Fitting a minibinder to a charged helical face of DNA polymerase III epsilon

A protein surface that mixes charge and grease poses an awkward chemical problem. This site, on the epsilon chain of DNA polymerase III from Salinibacter, is mostly helical, with arginines and a glutamate set around leucine, alanine and proline side chains. A binder has to cover the nonpolar parts while giving the charged groups either a partner or access to water.

The target sequence, which may be one domain of the protein, is: MRPVPRSRPKTRPAAGRGRHARLRSRLDRTPPINHPCSAMDVFLDTETTGSGPQDAVIELGVVAAQGEVLLHTLVAPLAPVTRGARRVHGITDEELADAPPFPTVADRLDTVLADAECVWTFGPTYDRRMLLQTAALAECPETHRRIQDSTWRDLQPDATRVLGDAERVALTDAAKRLDVSIPTEGHHHRALYDAKLARRVWTSVRRPASG

The starting design is a 69-residue minibinder: EEQDNLMVFALLIGLARQALEAGSDRRVRTHYELAMELPPSAAEAYERDPENARKVEAVRAYKERIERQ

Backbone model:
Amino acid sequence: MRPVPRSRPKTRPAAGRGRHARLRSRLDRTPPINHPCSAMDVFLDTETTGSGPQDAVIELGVVAAQGEVLLHTLVAPLAPVTRGARRVHGITDEELADAPPFPTVADRLDTVLADAECVWTFGPTYDRRMLLQTAALAECPETHRRIQDSTWRDLQPDATRVLGDAERVALTDAAKRLDVSIPTEGHHHRALYDAKLARRVWTSVRRPASG
Amino acid sequence: EEQDNLMVFALLIGLARQALEAGSDRRVRTHYELAMELPPSAAEAYERDPENARKVEAVRAYKERIERQ
């Protein structure tokens, strides 16, 4: 049994999918003085060419629990950007023309995921699937395995429950109703903006009620 | 979650079959191994359809042949 890991936080390592020893900074079961548990969580969002089975990630944003930007990059498209997707995120072919290919991005993503306790997203495991598809299409098996072995958690049910809604709450609606601060740069439907906003929603949802 | 794993499994088997048709032994091995590293329920769900089971068997048989070389 792995101790609660920090390159990748604890993983329900249940998964016998450790195809190789993941060289990740392992924390012993007695945390060091400078090891706050929440510091290991990250917040991730993507933009994609579309939502289909051969679509791929074209923007990736990852923010630490403390608010640091750990990764923000465009990604060279492995499929044409669908009209529907472009309508949502507005990323143009001109912006993508000089974007790094996924294998270059994968090296950076590997480092970030190796240290993460949990990877939080807002919404069902869409970002995980899209990253797995992109790693498969780009022939990045080590990164595919790292994504598969990471612990992914969806914040949307928590926000929905806290707000008392019967229906799944949208990210911007949750942010507005929880009165969280809005990122000062960018806009909704861009990966870094939405990752920052998700982190702020998460912080608010976990805050104890006053009183 | 199970549905997402099934979709990724299907993609990986499709990529392995394309690699088989292209004669790329490395890509057949890579994509097939990744597919089998997904939770076993993904393969079970995919192979419930006999046509899909034949697709997986064709890739497995090919991979075994190239590993004997």

Nothing here has been measured in a laboratory, so every structure and every effect on binding is a computed prediction.

The binder starts with two helices against the target. On its first helix, Asp4 and Asn5 make polar contacts around the target's Thr125, Arg128 and Arg129, followed by a nonpolar strip of Met7, Val8, Leu11, Leu12 and Leu15. Its second helix runs from the target's Glu139 past Pro141 to Arg145. Each round mutates the running best and is compared with it, and all mutations are in the binder.

Round 1 makes E1M, which is predicted to improve binding. The binder's Glu1, at the loose N-terminal end, only grazes the target's Thr125, whereas Met1 rests against both Thr125 and Arg128. A glutamate might seem the natural neighbor for an arginine, but this one forms no salt bridge. Arginine also has a hydrocarbon stem, and flexible methionine probably offers that kind of surface a better fit. Met1 joins the running best.

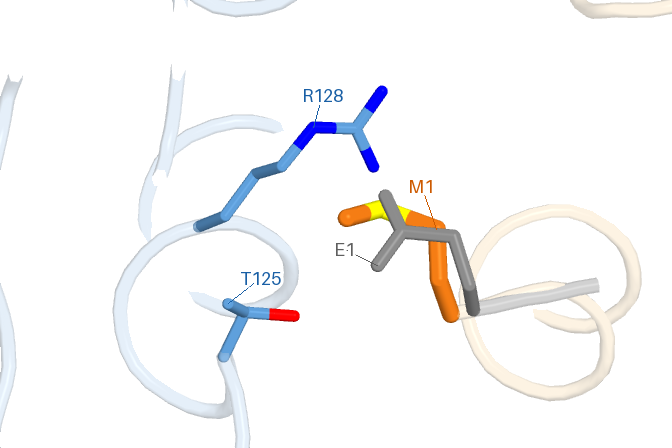
E1M beside the target's Thr125 and Arg128, with the old side chain in gray, the new one in orange and target residues in blue. Dashes in these pictures mark polar contacts in a single prediction; some don't hold up in repeat predictions, and the text doesn't count them.

In round 2, P40E makes predicted affinity fall sharply. Position 40 lies in the binder's third helix, where neither proline nor glutamate has a lasting contact with the target, so the contacts do not explain the drop. Pro40 stays.

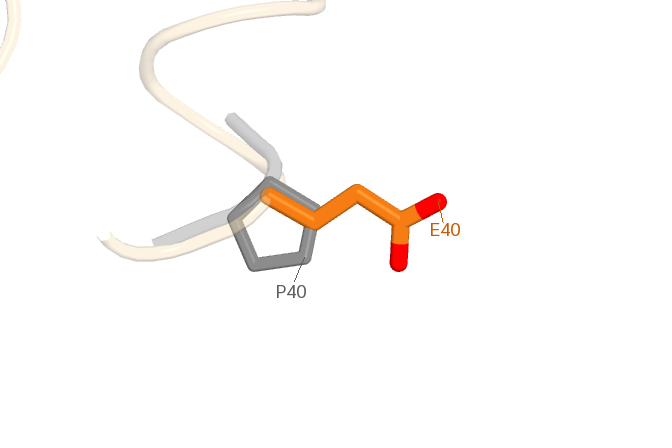
P40E, with no target residue near enough to draw.

Round 3 tries E37D, and the variant is far inferior by the score. Glu37, on the binder's second helix, lies against the target's Arg145, forms a salt bridge with it and shares a backbone hydrogen bond with Gln148. With Asp37, the complex can no longer be modelled reliably. Aspartate keeps the charge but is a carbon shorter, which suggests that reach matters here. The running best keeps Glu37.

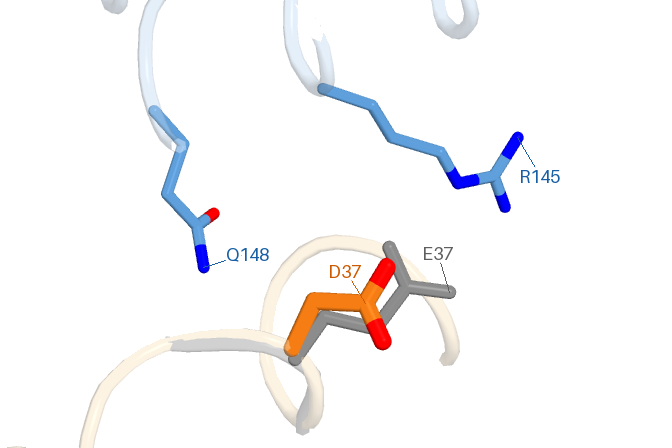
E37D overlaid on the earlier pose, near the target's Arg145 and Gln148.

L38F, in round 4, is predicted to bind more tightly. Leu38, in the loop after the binder's second helix, just brushes the target's Gln148. Phe38 reaches Leu132, His144 and Gln148, and its broad ring plausibly covers surface that leucine leaves open. The gain comes even though the binder's Glu33 loses a salt bridge to Arg145. Phe38 is carried forward.

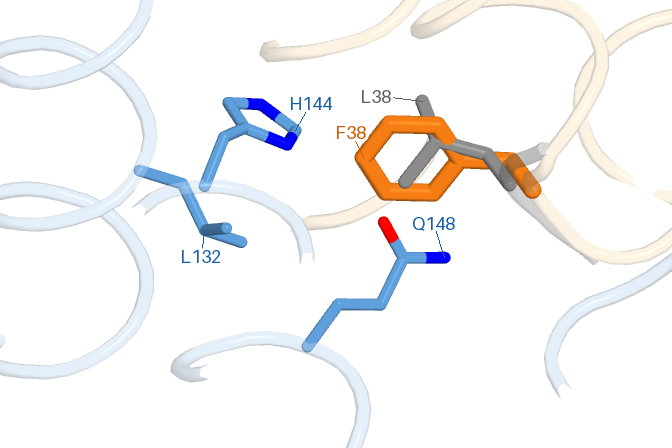
L38F with the target's Leu132, His144 and Gln148, the old binder overlaid on the new pose.

Round 5 introduces E67M, and predicted affinity hardly moves. The position is in the binder's fourth helix and does not engage the target with either side chain, so trading charge for grease has little to act on. The mutation is not kept.

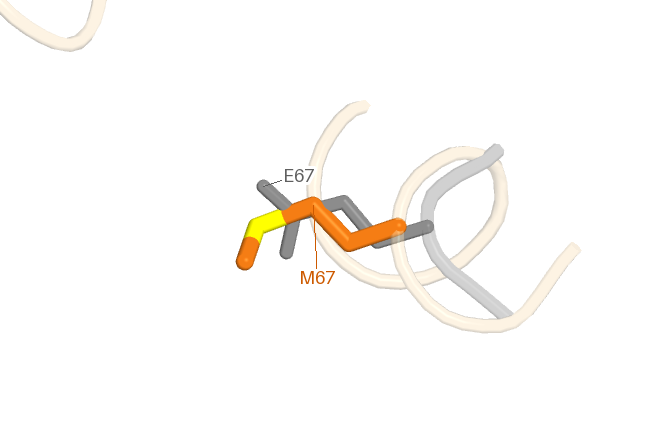
E67M, with no target residue close enough to show.

Round 6 combines M1V, R27K, E37R and F38M, a set that is predicted to impair binding. Val1 touches the target's Thr125 instead of Arg128, while Lys27 preserves the salt bridge that Arg27 makes to Glu139. Arg37 finds a new salt bridge with the target's Asp149, but puts a positive charge beside Arg145, where there had been a negative one. Met38 only skims His144 and Gln148, and the binder's Leu12 comes away from Ala136. Charge repulsion and thinner packing are both plausible causes, though no single mutation can be blamed. All four are dropped.

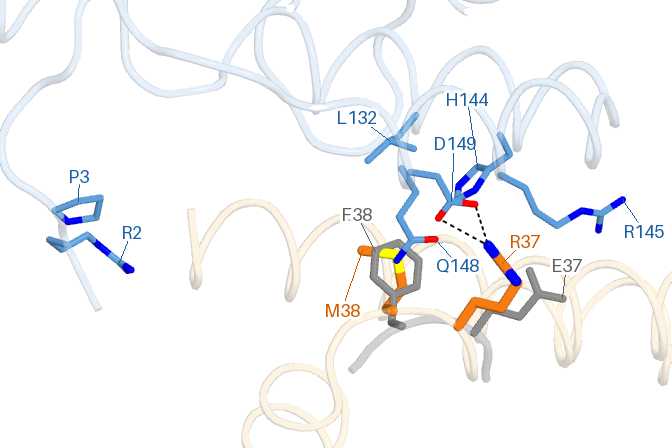
E37R and F38M among target residues including Leu132, His144, Arg145, Gln148 and Asp149.

With I66L in round 7, the design is about level by the score. One nonpolar side chain replaces its isomer in the binder's fourth helix, and neither makes steady contact with the target. The running best is unchanged.

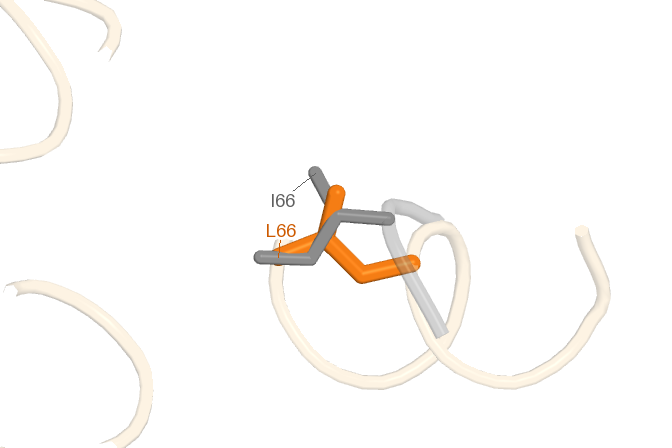
I66L, with no target residue within drawing range.

Round 8 tests E37M, which is expected to hurt binding. Met37 still lies against the target's Arg145 and Gln148, but the salt bridge and the backbone hydrogen bond are gone. The loss is smaller than with aspartate, so charge cannot be the whole story. A reasonable reading is that this position needs length to pack along Arg145 and gains further from an acidic tip. Glutamate supplies both, and it stays.

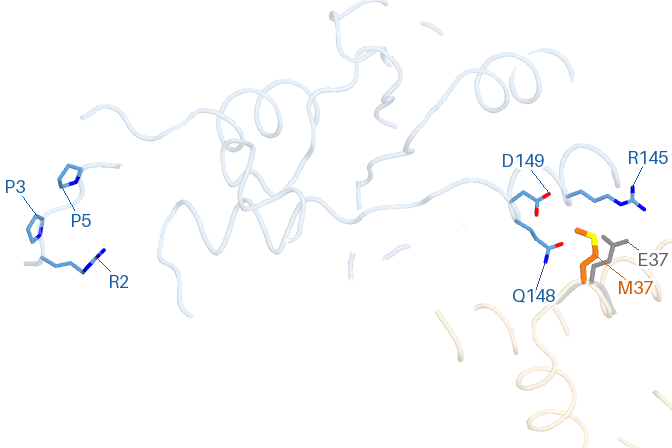
E37M near the target's Arg145, Gln148 and Asp149.

E33K, in round 9, leaves predicted binding essentially unchanged. Glu33, on the binder's second helix, by now makes only glancing contact with the target's Arg145, and Lys33 brings a like charge close to it. Perhaps the lysine can keep its tip in water, making the repulsion cheap. Being near an arginine evidently does not make every acid important. The running best retains Glu33.

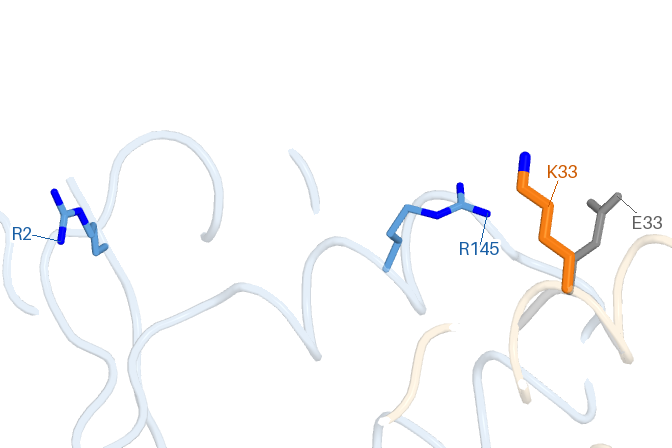
E33K with the target's Arg2 and Arg145.

Round 10 brings together V8A, E33Q, F38I and P40E, and the variant is predicted to bind far more weakly. It has no dependable pose, so only the old contacts can guide us. The binder's Val8 and Phe38 both rest on the target's Leu132, and shrinking both could leave it poorly covered. Gln33 neutralizes a marginal contact, while P40E has already caused a large drop alone. The causes cannot be separated, and the set is discarded.

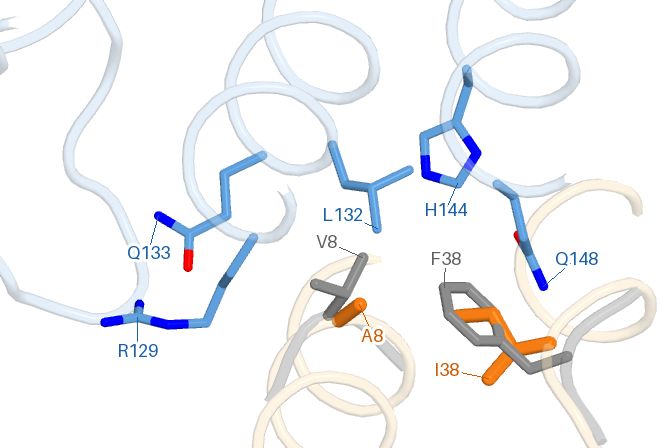
F38I and V8A overlaid on the earlier pose, with the target's Arg129, Leu132, Gln133, His144 and Gln148.

In round 11, M7F, L11F, E33D and L34P together lower predicted affinity steeply. Again the model cannot place the binder with confidence. Before the change, the binder's Met7 fits against the target's Pro53 and Arg129, Leu11 against Gln133 and Leu137, and Leu34 against Pro141, His144 and Arg145. Two rigid rings may crowd the first helix's contacts, and proline, lacking a backbone NH, may distort the second helix. Asp33 shortens a side chain that contributes little contact. These remain guesses about a group, and none of it is kept.

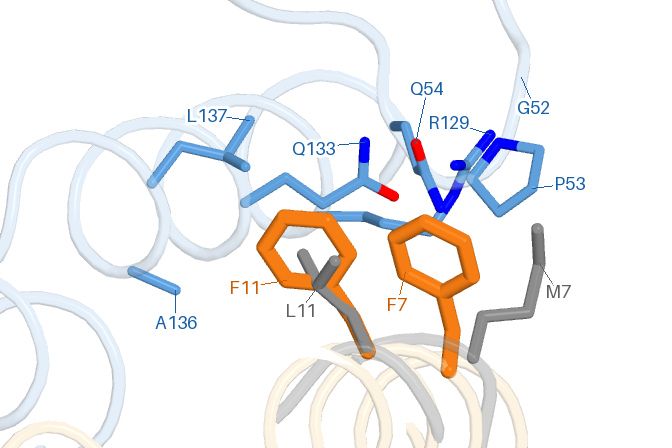
L11F and M7F overlaid on the earlier pose, near target residues including Pro53, Arg129, Gln133 and Leu137.

Round 12 makes H31N, which is predicted to impair binding severely. His31, on the binder's second helix, only lightly touches the target's Ala136 and Glu139, yet the Asn31 variant yields no trustworthy complex. Such faint contacts do not account for so large an effect. The flat ring may fill space or support the binder's shape in a way that a small amide cannot. His31 remains.

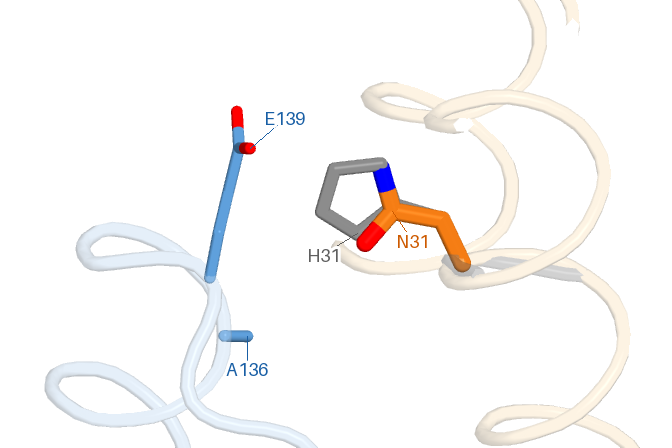
H31N overlaid on the earlier pose, beside the target's Ala136 and Glu139.

Round 13 combines S24D, T30M, H31Y and P40E, and predicted affinity rises. Tyr31 settles against the target's Ala136 and hydrogen-bonds to its backbone. Met30 keeps the contact that threonine had with Pro141 and extends to Glu139. Asp24, in a binder loop, and Glu40 have no lasting target contacts. Meanwhile, the binder's Leu11 loses touch with Leu137, and Leu12 with Ala136.

The new contacts at positions 30 and 31 are the likeliest source of the gain, but neither mutation is tested alone. The contacts also do not explain why P40E, so costly in round 2, is tolerated in this company. All four mutations enter the running best.

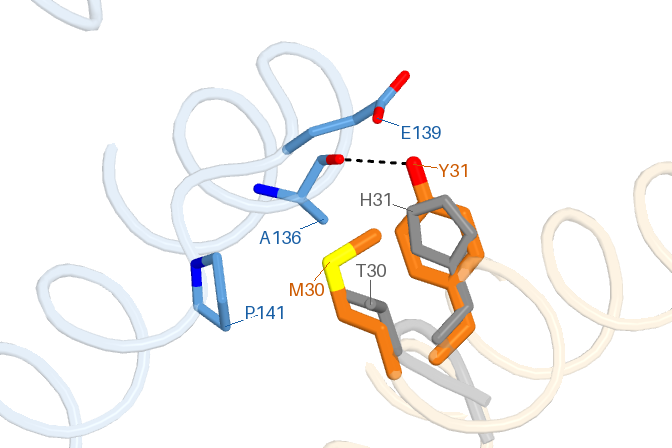
H31Y and T30M with the target's Ala136, Glu139 and Pro141.

Round 14 applies F38L, and the predicted affinity holds about steady. Phe38 at this stage contacts the target's His144 and Gln148, but no longer Leu132. Leu38 merely grazes Gln148, while the binder's Glu33 regains its salt bridge to Arg145. The two effects may offset each other, and the advantage of the ring in round 4 appears to depend on the rest of the design. Phe38 stays in place.

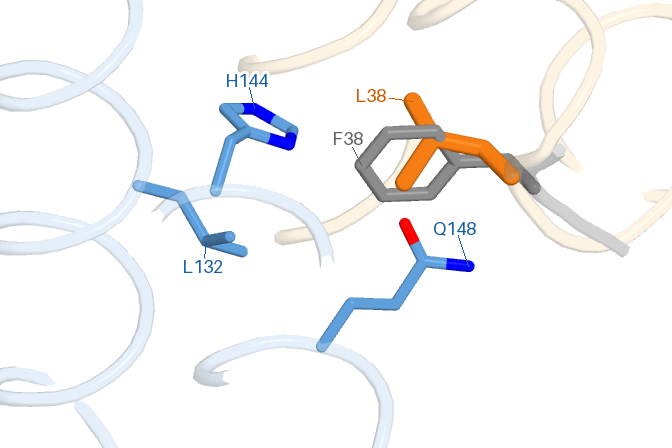
F38L near the target's Leu132, His144 and Gln148.

Y31L, in round 15, is expected to hurt binding badly. Leucine lacks both the ring and the hydroxyl of Tyr31, which lies on the target's Ala136 and bonds to its backbone, and no convincing pose emerges. Polar asparagine and nonpolar leucine have now both fared poorly where histidine and tyrosine are accepted. That pattern suggests a need for an aromatic ring, possibly one with a hydrogen-bonding group. Tyr31 is retained.

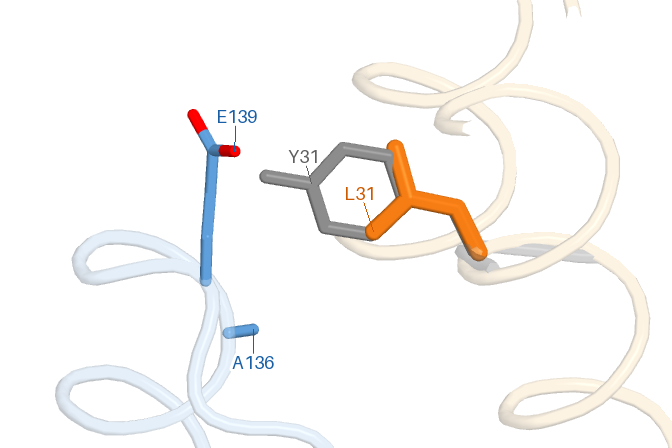
Y31L overlaid on the earlier pose, with the target's Ala136 and Glu139.

Round 16 tries L34E, which proves far inferior by the score. The binder's Leu34 nestles among the target's Pro141, His144 and Arg145, and with Glu34 the binding mode becomes uncertain. Although Arg145 might look like a partner for an acid, the spot probably calls for nonpolar packing, and burying a carboxylate means paying to strip off its water. Leu34 is kept.

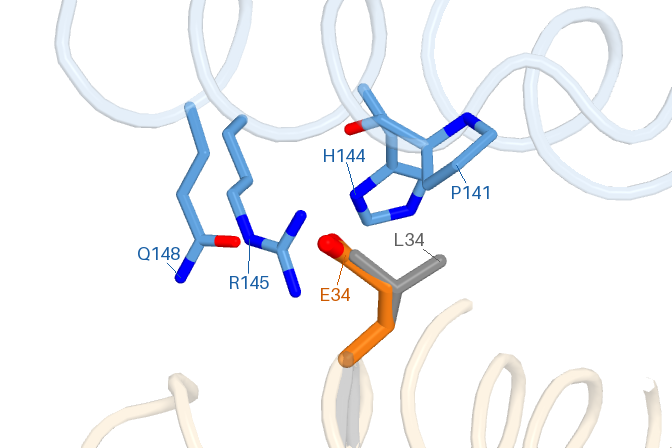
L34E overlaid on the earlier pose, among the target's Pro141, His144, Arg145 and Gln148.

Round 17 groups D4P, L15V, E33L and L34K, and the design is predicted to bind much more weakly. No reliable complex is available to inspect. Pro4 cannot reproduce Asp4's hydrogen bond to the target's Thr125 or its salt bridge to Arg129, and Val15 has less reach than Leu15 toward Ala136 and Leu137. Leu33 replaces a peripheral acid, and Lys34 would put a positive charge beside Arg145. The result fits a nonpolar preference at position 34 without isolating it. The running best stands.

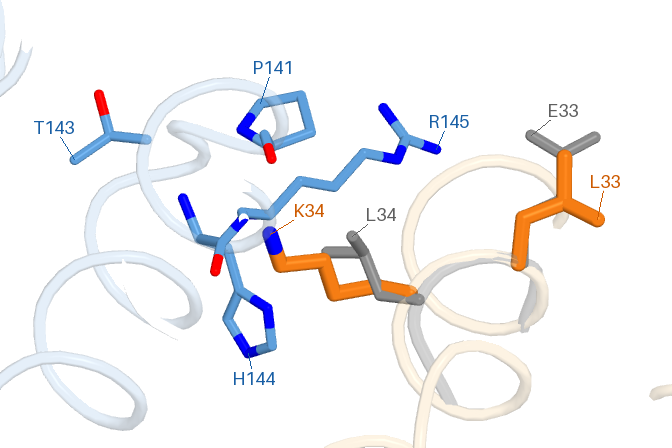
L34K and E33L overlaid on the earlier pose, near the target's Pro141, Thr143, His144 and Arg145.

In round 18, D4E has little effect on predicted binding. Glu4, on the binder's first helix, still leans on the target's Arg129, but loses the salt bridge to it and the hydrogen bond to Thr125. Those precise bonds therefore seem dispensable, at least while an acid remains nearby. Asp4 is retained.

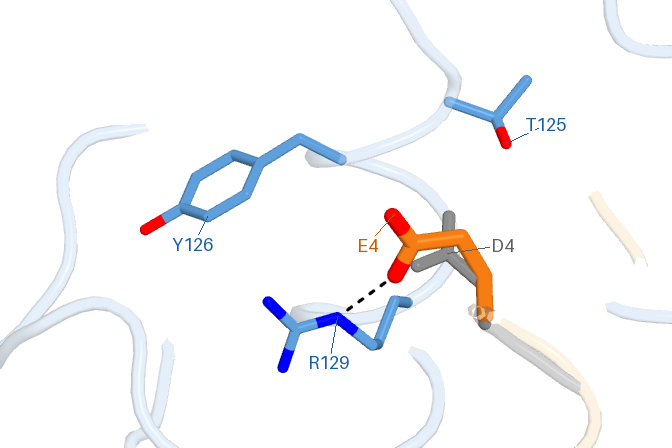
D4E with the target's Thr125, Tyr126 and Arg129.

The best design overall is the one from round 13, carrying E1M, S24D, T30M, H31Y, L38F and P40E. It is far superior to the start by the score, and its interface is predicted with confidence.

Its sequence is: MEQDNLMVFALLIGLARQALEAGDDRRVRMYYELAMEFPESAAEAYERDPENARKVEAVRAYKERIERQ

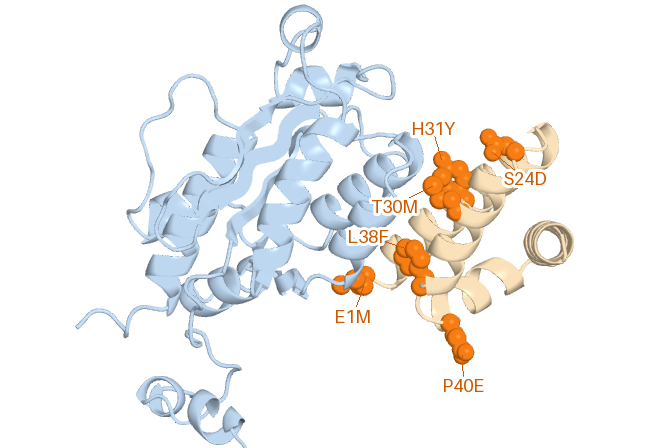
The final complex, with the target in pale blue, the binder in pale orange and side chains that differ from the start as orange spheres.

For this target, the predictions favor three features on the binder's second helix most clearly: an aromatic residue at 31 against the target's Ala136, leucine at 34 among Pro141, His144 and Arg145, and glutamate at 37 reaching Arg145. They also favor methionine at 1 against Arg128. Phenylalanine at 38 helps in one setting and is interchangeable with leucine in another, while methionine at 30 is supported only as part of a group.

The rest of the modelled interface rests on the binder's nonpolar Met7, Val8, Leu11 and Leu15, with Asp4, Asn5 and Arg26 meeting the target's Arg129, Arg128 and Glu139, respectively. Of these, only position 4 is tested alone, and it accepts either acid. Position 33 tolerates a charge reversal, and the changes tried at 66 and 67 make little difference, though position 40 shows that a residue away from the target can still matter. The predictions argue against losing the ring at 31, putting a charge at 34, and shortening or neutralizing the acid at 37.